# A nanobody against a helical patch of a phosphopantetheinyl transferase

A lone phenylalanine supplied the only aromatic ring in a site rich in leucines and acidic side chains. The site belonged to the target, a 4'-phosphopantetheinyl transferase family protein from Flavobacteriaceae, possibly represented here by a single domain.

Target sequence: MPLYKTIKPNSYTSIFVWKIEESFDELLENTPLTERSENRLLSMKSELHQRGFLSVRHLLKAAGYNDFDLYYTDNGKPHLKDGNHISITHSFTFSALIISDIEVGIDIEKNREKIKIIQHKFVNFERGFIHEDDD

The binder was a nanobody of 121 residues, with the starting sequence: QVQLVETGGGLVQPGGSLRLSCAASGFDISKYRLGWARQVPGKGLEWVSYIIKNGYTLYQDSVKGRFTISRDNAKSTVYLQMNSLKPEDTAVYYCATISYDEETGDLTGSWGQGTQVTVSS

Predicted structure:
Amino acid sequence: MPLYKTIKPNSYTSIFVWKIEESFDELLENTPLTERSENRLLSMKSELHQRGFLSVRHLLKAAGYNDFDLYYTDNGKPHLKDGNHISITHSFTFSALIISDIEVGIDIEKNREKIKIIQHKFVNFERGFIHEDDD
Amino acid sequence: QVQLVETGGGLVQPGGSLRLSCAASGFDISKYRLGWARQVPGKGLEWVSYIIKNGYTLYQDSVKGRFTISRDNAKSTVYLQMNSLKPEDTAVYYCATISYDEETGDLTGSWGQGTQVTVSS
Repeated sequence: MPLYKTIKPNSYTSIFVWKIEESFDELLENTPLTERSENRLLSMKSELHQRGFLSVRHLLKAAGYNDFDLYYTDNGKPHLKDGNHISITHSFTFSALIISDIEVGIDIEKNREKIKIIQHKFVNFERGFIHEDDD
Repeated sequence: QVQLVETGGGLVQPGGSLRLSCAASGFDISKYRLGWARQVPGKGLEWVSYIIKNGYTLYQDSVKGRFTISRDNAKSTVYLQMNSLKPEDTAVYYCATISYDEETGDLTGSWGQGTQVTVSS
């Protein structure tokens, strides 16, 4: 189940979660990539990393974006060209992104596949919808 | 026995073209992701291009628009068409299968012996 969950904590924030089950070939097919993204894929030495990277592009598509809507600051953080805020995270078997008109963050807790939402004005909370992926 | 043999290298002037061929034997190339890598003098080995099983391609930014990878599964052959060659393209070019170790996720593969490409006046 590629697109695993869509969560709307409020009217201006959306969270998309991808369960990474596809092969590299399946994820790459029909996925438009910038030259930067192609070069990054070729430099990766782990197919697990490659699949995680590509799954994020599928999450972008689910959110109504594509790889060309991203740009990166000098510290490597992704930003959306339309001015909405984005944060991206992934683990062994899941990737997630959060999009909001306010500054937000998201993190998948290592080895438990739990998602934490970090907002300037909100307390982080645990979402238990990925509870079966214990190591 | 799995073998990959590259041909088509040589000396060419800047702006010239070469077509590399990689003849595969002992396995069915249609089941593999394939690629070309190069060893540039004084640098490490780098991937130049991938072609996946269904024909989608990826290119390193330094060669995109100038190089074209292709495969002919019926002839068990992988090609690299290299146009608008530059002195910095001088390297030994290797063709390879690309697989991964399921336990580590690390990329692995079978490699040819390489063919020298020299771009020089």

Every structure and binding outcome described here came from computational prediction, not measurement. Residues were numbered sequentially along each chain, not by an antibody scheme. Each trial made one or more replacements in the parent, meaning the best binder up to that point.

## CDR3 and the target's Lys45 to Glu47 stretch

When p.Gly105Asn/p.Leu107Ile was introduced in trial 1, the predicted complex was weaker. In the parent, Gly105 and Leu107 made backbone-to-backbone hydrogen bonds with target Glu47 and Lys45, respectively. The variant could not be placed reliably. Losing glycine's flexibility or adding a β-branched side chain might have strained this pairing.

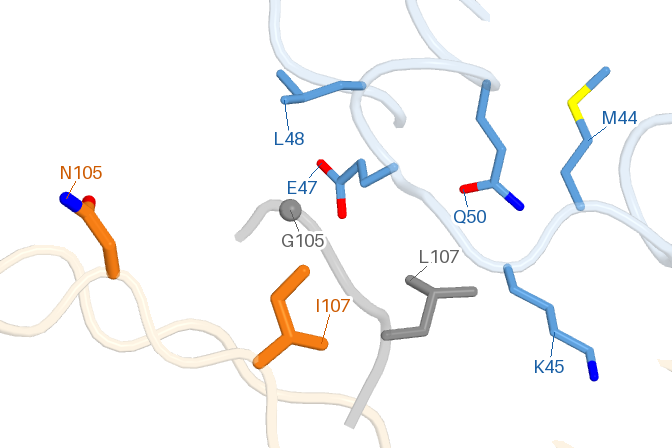
Replacements p.Gly105Asn/p.Leu107Ile laid onto the parent's pose near target Lys45 and Glu47, with old side chains gray, new ones orange and target residues blue. Each close-up shows one of several predicted models, with close polar atoms joined by dashes; the text goes by what most predictions agree on, which may be fewer bonds.

In trial 2, p.Tyr100Lys seemed to leave predicted affinity lower. The binder's Tyr100 had rested against target Glu47, and the lysine variant had no dependable pose. Although lysine complements glutamate in charge, the ring's broad surface may have mattered more.

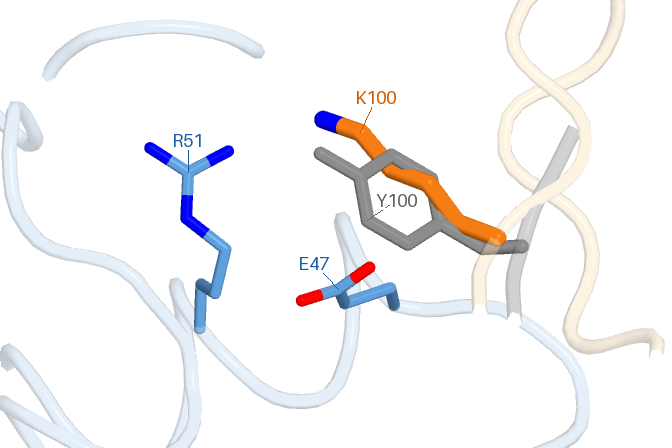
Replacement p.Tyr100Lys beside target Glu47 and Arg51.

## CDR2 and the leucine patch

Trial 3 gave reason to expect that p.Leu58Ile made binding much stronger. The binder's Leu58 had touched target Leu28, Glu38 and Leu41. Isoleucine kept these and also reached target Leu42, while binder Lys64 gained contact with target Glu35. Branching nearer the backbone apparently fitted this largely hydrophobic patch better. The variant became the parent.

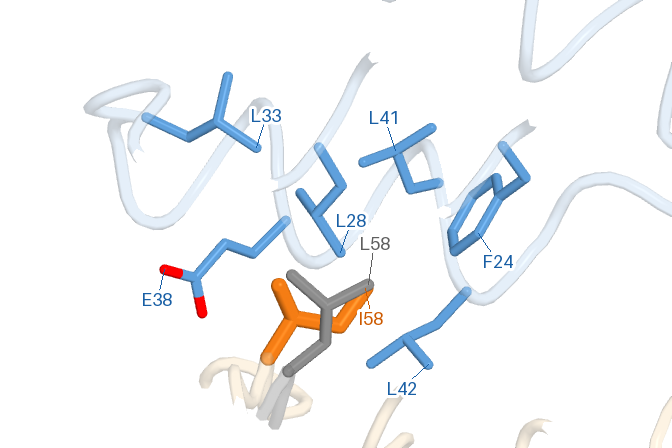
Replacement p.Leu58Ile among target Leu28, Glu38, Leu41 and Leu42.

Trial 4 put p.Tyr56Glu/p.Ile58Lys on the binder; predicted affinity fell far below the parent's. Binder Tyr56 had lain against target Leu28 and hydrogen-bonded to the backbone of target Thr31, while Ile58 covered the leucines. No credible pose remained. Charges probably suited this greasy surface poorly, though the trial did not separate the two.

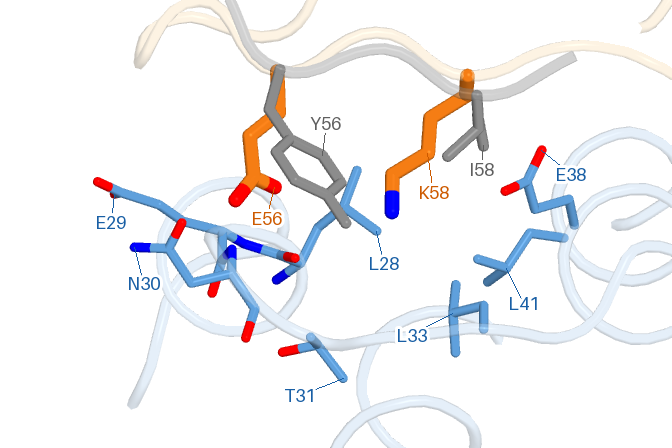
Replacements p.Tyr56Glu/p.Ile58Lys laid onto the parent's pose near target Leu28, Glu29, Glu38 and Leu41.

## Around the target's Glu47 and Glu29

The p.Leu107Glu variant of trial 5 was predicted to lose a great deal of affinity. Binder Leu107 had lain along target Lys45, Ser46 and Glu47, but with glutamate the binder's position became uncertain. Repulsion from target Glu47 was a plausible cause.

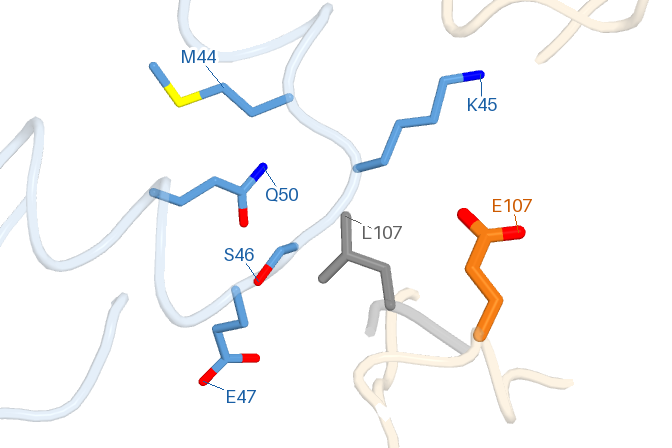
Replacement p.Leu107Glu beside target Lys45, Ser46 and Glu47.

When p.Asn54Ser was introduced in trial 6, the modelled complex was tighter. Serine kept asparagine's hydrogen bond to target Glu29 without pressing against that residue, and binder Tyr56 now touched it instead. The smaller side chain may have made room for its neighbour. Ser54 joined Ile58 in the parent.

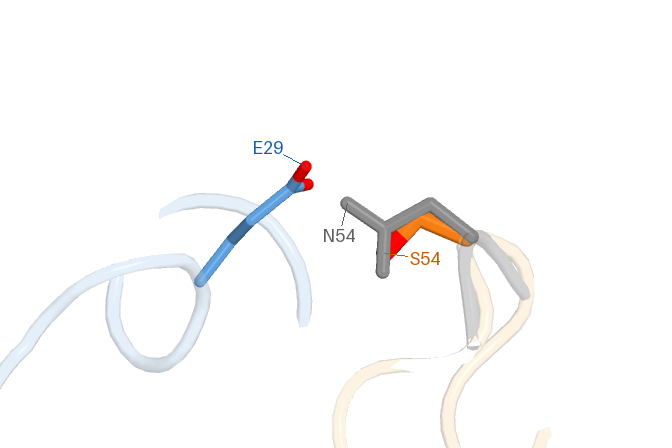
Replacement p.Asn54Ser beside target Glu29.

## The hydrophobic centre and its flanks

In trial 7, p.Tyr50Ile/p.Ile58Val appeared to leave computed affinity far lower. Binder Tyr50 had covered target Phe24 and Leu42, next to the patch held by Ile58. The variant found no convincing pose, perhaps because two smaller side chains left the centre underfilled.

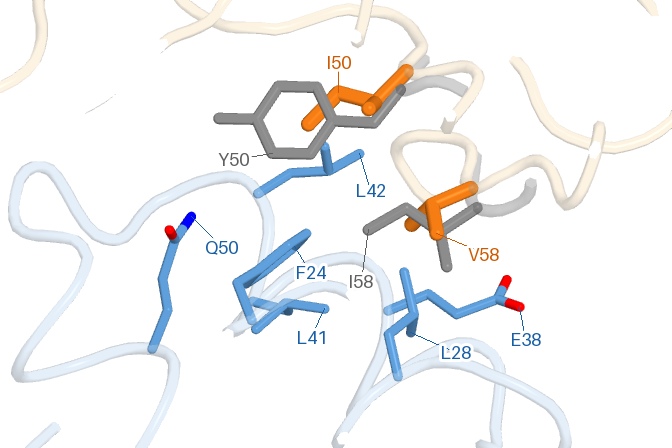
Replacements p.Tyr50Ile/p.Ile58Val facing target Phe24, Leu28, Leu41 and Leu42.

From trial 8, p.Leu107Arg was expected to make binding weaker. Leucine's contacts with target Lys45 and Glu47 disappeared, and arginine found no lasting partner. Binder Gly105 also lost its backbone bond to target Glu47, suggesting a loosened CDR3. Binder Arg33 exchanged a hydrogen bond to target Gln50 for a salt bridge with target Asp25.

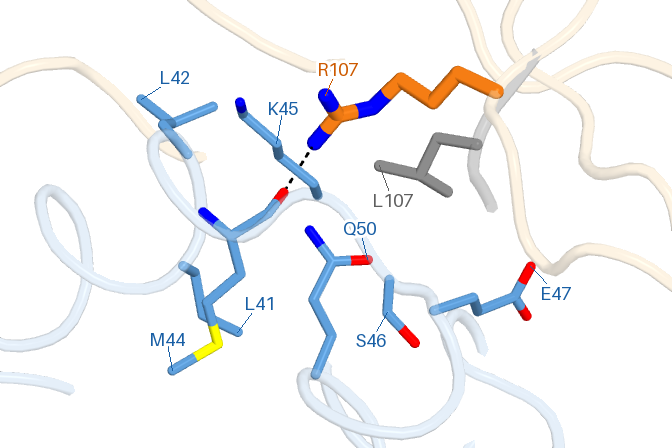
Replacement p.Leu107Arg near target Met44, Lys45, Glu47 and Gln50.

Trial 9 placed p.Tyr50Phe/p.Ile58His on the binder; predicted affinity dropped steeply. The parent's contacts with target Phe24 and the leucines gave way to an unresolved pose. Polar histidine may have fitted the leucines badly, but the missing tyrosine hydroxyl could also have contributed.

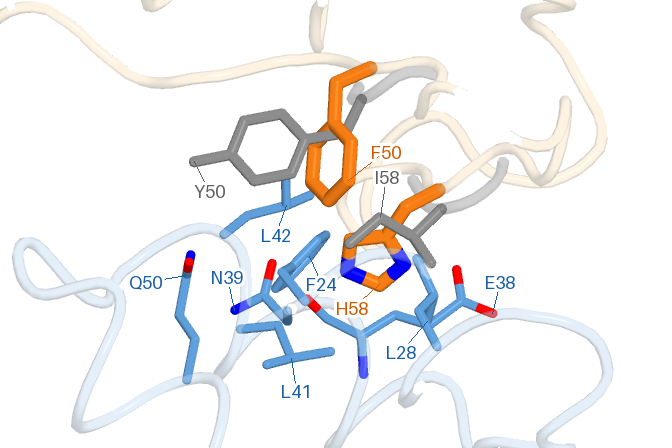
Replacements p.Tyr50Phe/p.Ile58His laid onto the parent's pose near target Phe24, Leu28, Leu41 and Leu42.

The p.Tyr50Leu variant of trial 10 was computed to lose much affinity. Leucine still touched target Phe24 and Leu42, and binder Arg33 again switched from target Gln50 to Asp25. These contacts did not explain so large a loss.

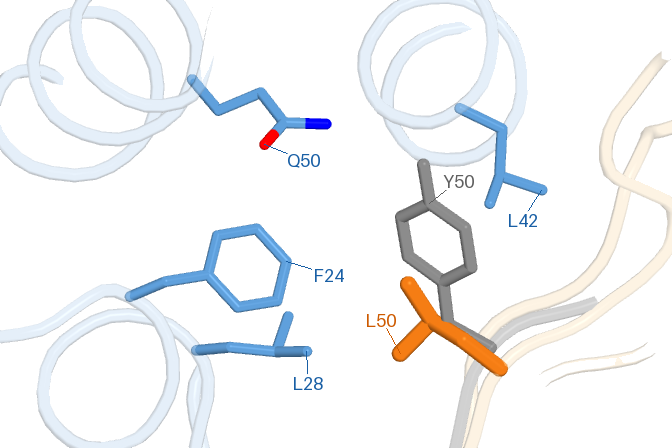
Replacement p.Tyr50Leu facing target Phe24 and Leu42.

When p.Tyr56Glu was introduced alone in trial 11, the predicted complex was far weaker. Binder Tyr56 had spanned target Leu28, Glu29 and Asn30 and bonded to the Thr31 backbone, whereas glutamate yielded no trustworthy pose. A carboxylate near target Glu29 and the backbone carbonyls was probably repelled.

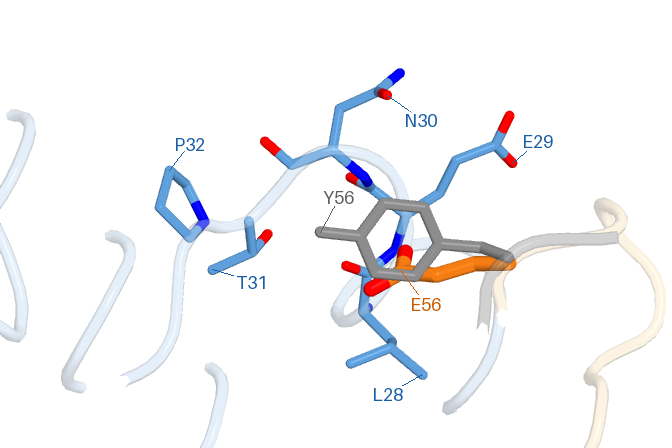
Replacement p.Tyr56Glu laid onto the parent's pose beside target Leu28, Glu29, Asn30 and Thr31.

In trial 12, p.Ile58Leu/p.Leu107Ile seemed to leave modelled affinity lower. Binder Ile107 preserved the backbone bond to target Lys45 and added contact with Ser46, but binder Leu58 no longer reached target Leu42. That loss mirrored trial 3, although either replacement could have contributed.

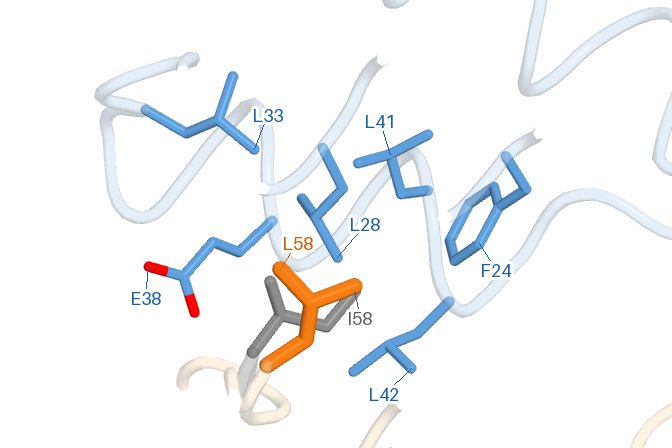
Replacement p.Ile58Leu among target Leu28, Glu38, Leu41 and Leu42.

## The charged rim

Trial 13 gave grounds to expect much weaker binding from p.Arg33Thr/p.Leu107Trp. Binder Arg33, in CDR1, had leaned on target Phe24, formed a salt bridge with Glu47 and hydrogen-bonded to Gln50. The variant could not be positioned with confidence. Threonine lacked the reach and charge for that role, and tryptophan may have crowded target Lys45 and Glu47.

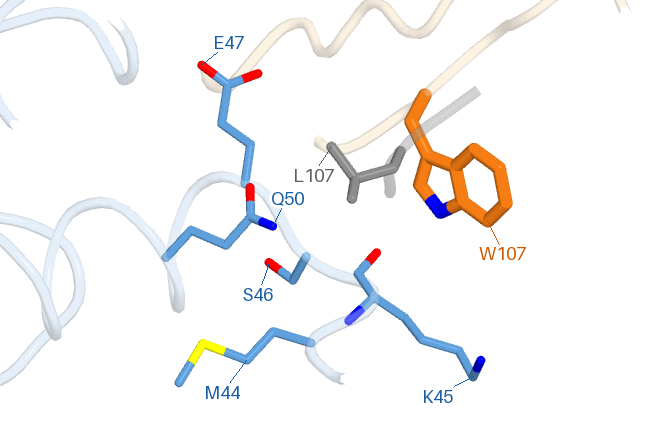
Replacement p.Leu107Trp laid onto the parent's pose near target Lys45, Ser46 and Glu47.

Trial 14 put p.Tyr56Arg/p.Leu107Arg on the binder; predicted affinity rose above the parent's. Where tyrosine had bonded to the target backbone only at Thr31, Arg56 did so at Leu28, Glu29 and Thr31. Binder Arg107 bonded to the backbone of target Met44 as well as Lys45. Arginine's several hydrogen-bond donors suit exposed carbonyls.

Salt bridges also formed from binder Glu102 to target Arg51 and from binder Arg33 to target Asp25, while binder Arg33, Ser54 and Gly105 lost hydrogen bonds. Since p.Leu107Arg alone had fared worse in the same parent, Arg56 probably either drove the gain or enabled Arg107 to contribute. Both were carried forward.

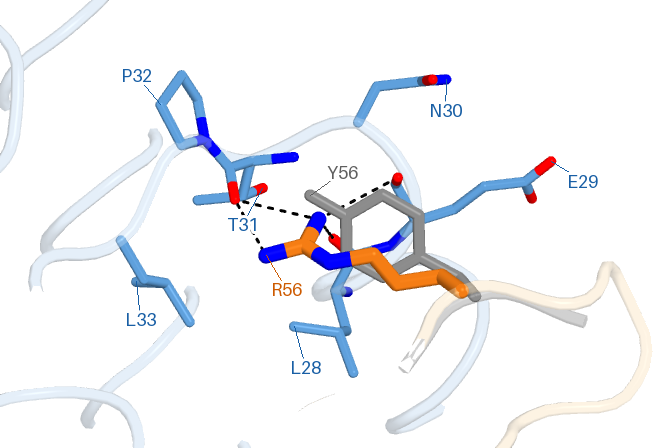
Replacement p.Tyr56Arg beside target Leu28, Glu29, Asn30 and Thr31.

The p.Tyr59Phe/p.Tyr100Leu variant of trial 15 was predicted to keep roughly the parent's affinity. Binder residue 59 bonded to target Glu38 through its backbone, which phenylalanine preserved, and Leu100 touched target Glu47 and Leu48 as tyrosine had. Other shifts, including loss of binder Glu102's salt bridge and a new bond from binder Arg107 to target Gln50, may have balanced out. The parent was retained.

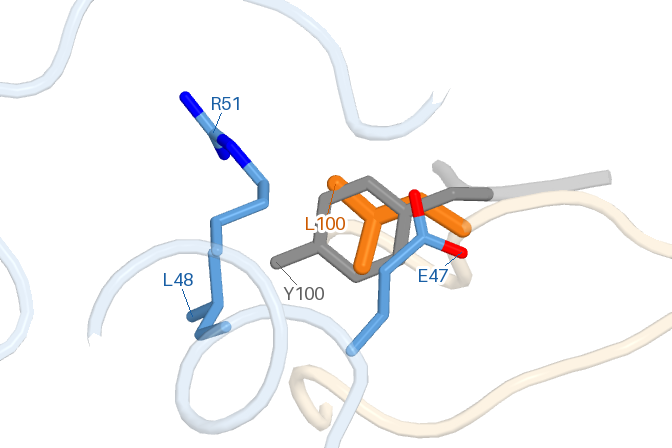
Replacement p.Tyr100Leu beside target Glu47, Leu48 and Arg51.

## The interface as a whole

The best design came from trial 14 and carried p.Asn54Ser/p.Tyr56Arg/p.Leu58Ile/p.Leu107Arg. It was predicted to bind far better than the starting nanobody, through a confidently modelled interface.

Final sequence: QVQLVETGGGLVQPGGSLRLSCAASGFDISKYRLGWARQVPGKGLEWVSYIIKSGRTIYQDSVKGRFTISRDNAKSTVYLQMNSLKPEDTAVYYCATISYDEETGDRTGSWGQGTQVTVSS

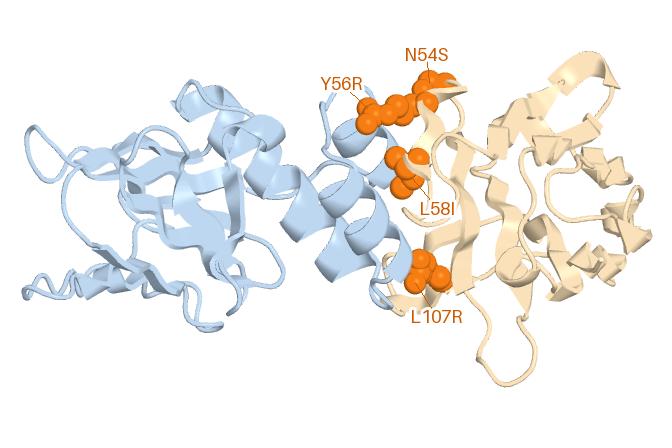
The final complex, with the target pale blue, the binder pale orange and side chains that differ from the start as orange spheres.

At the centre, over target Phe24 and the leucines, the predictions favored tyrosine at binder position 50 and isoleucine at 58. Around it they favored a small polar serine at 54, arginine at 56 to engage the target backbone, and retention of Arg33 between target Asp25 and Glu47. Binder position 107 suited leucine, or arginine when accompanied by Arg56, and position 100 accepted an uncharged packing surface. The choices to avoid, by these predictions, were glutamate at 56 or 107, lysine at 100, leucine at 50, and combinations that shrank the central side chains or put a polar one at 58.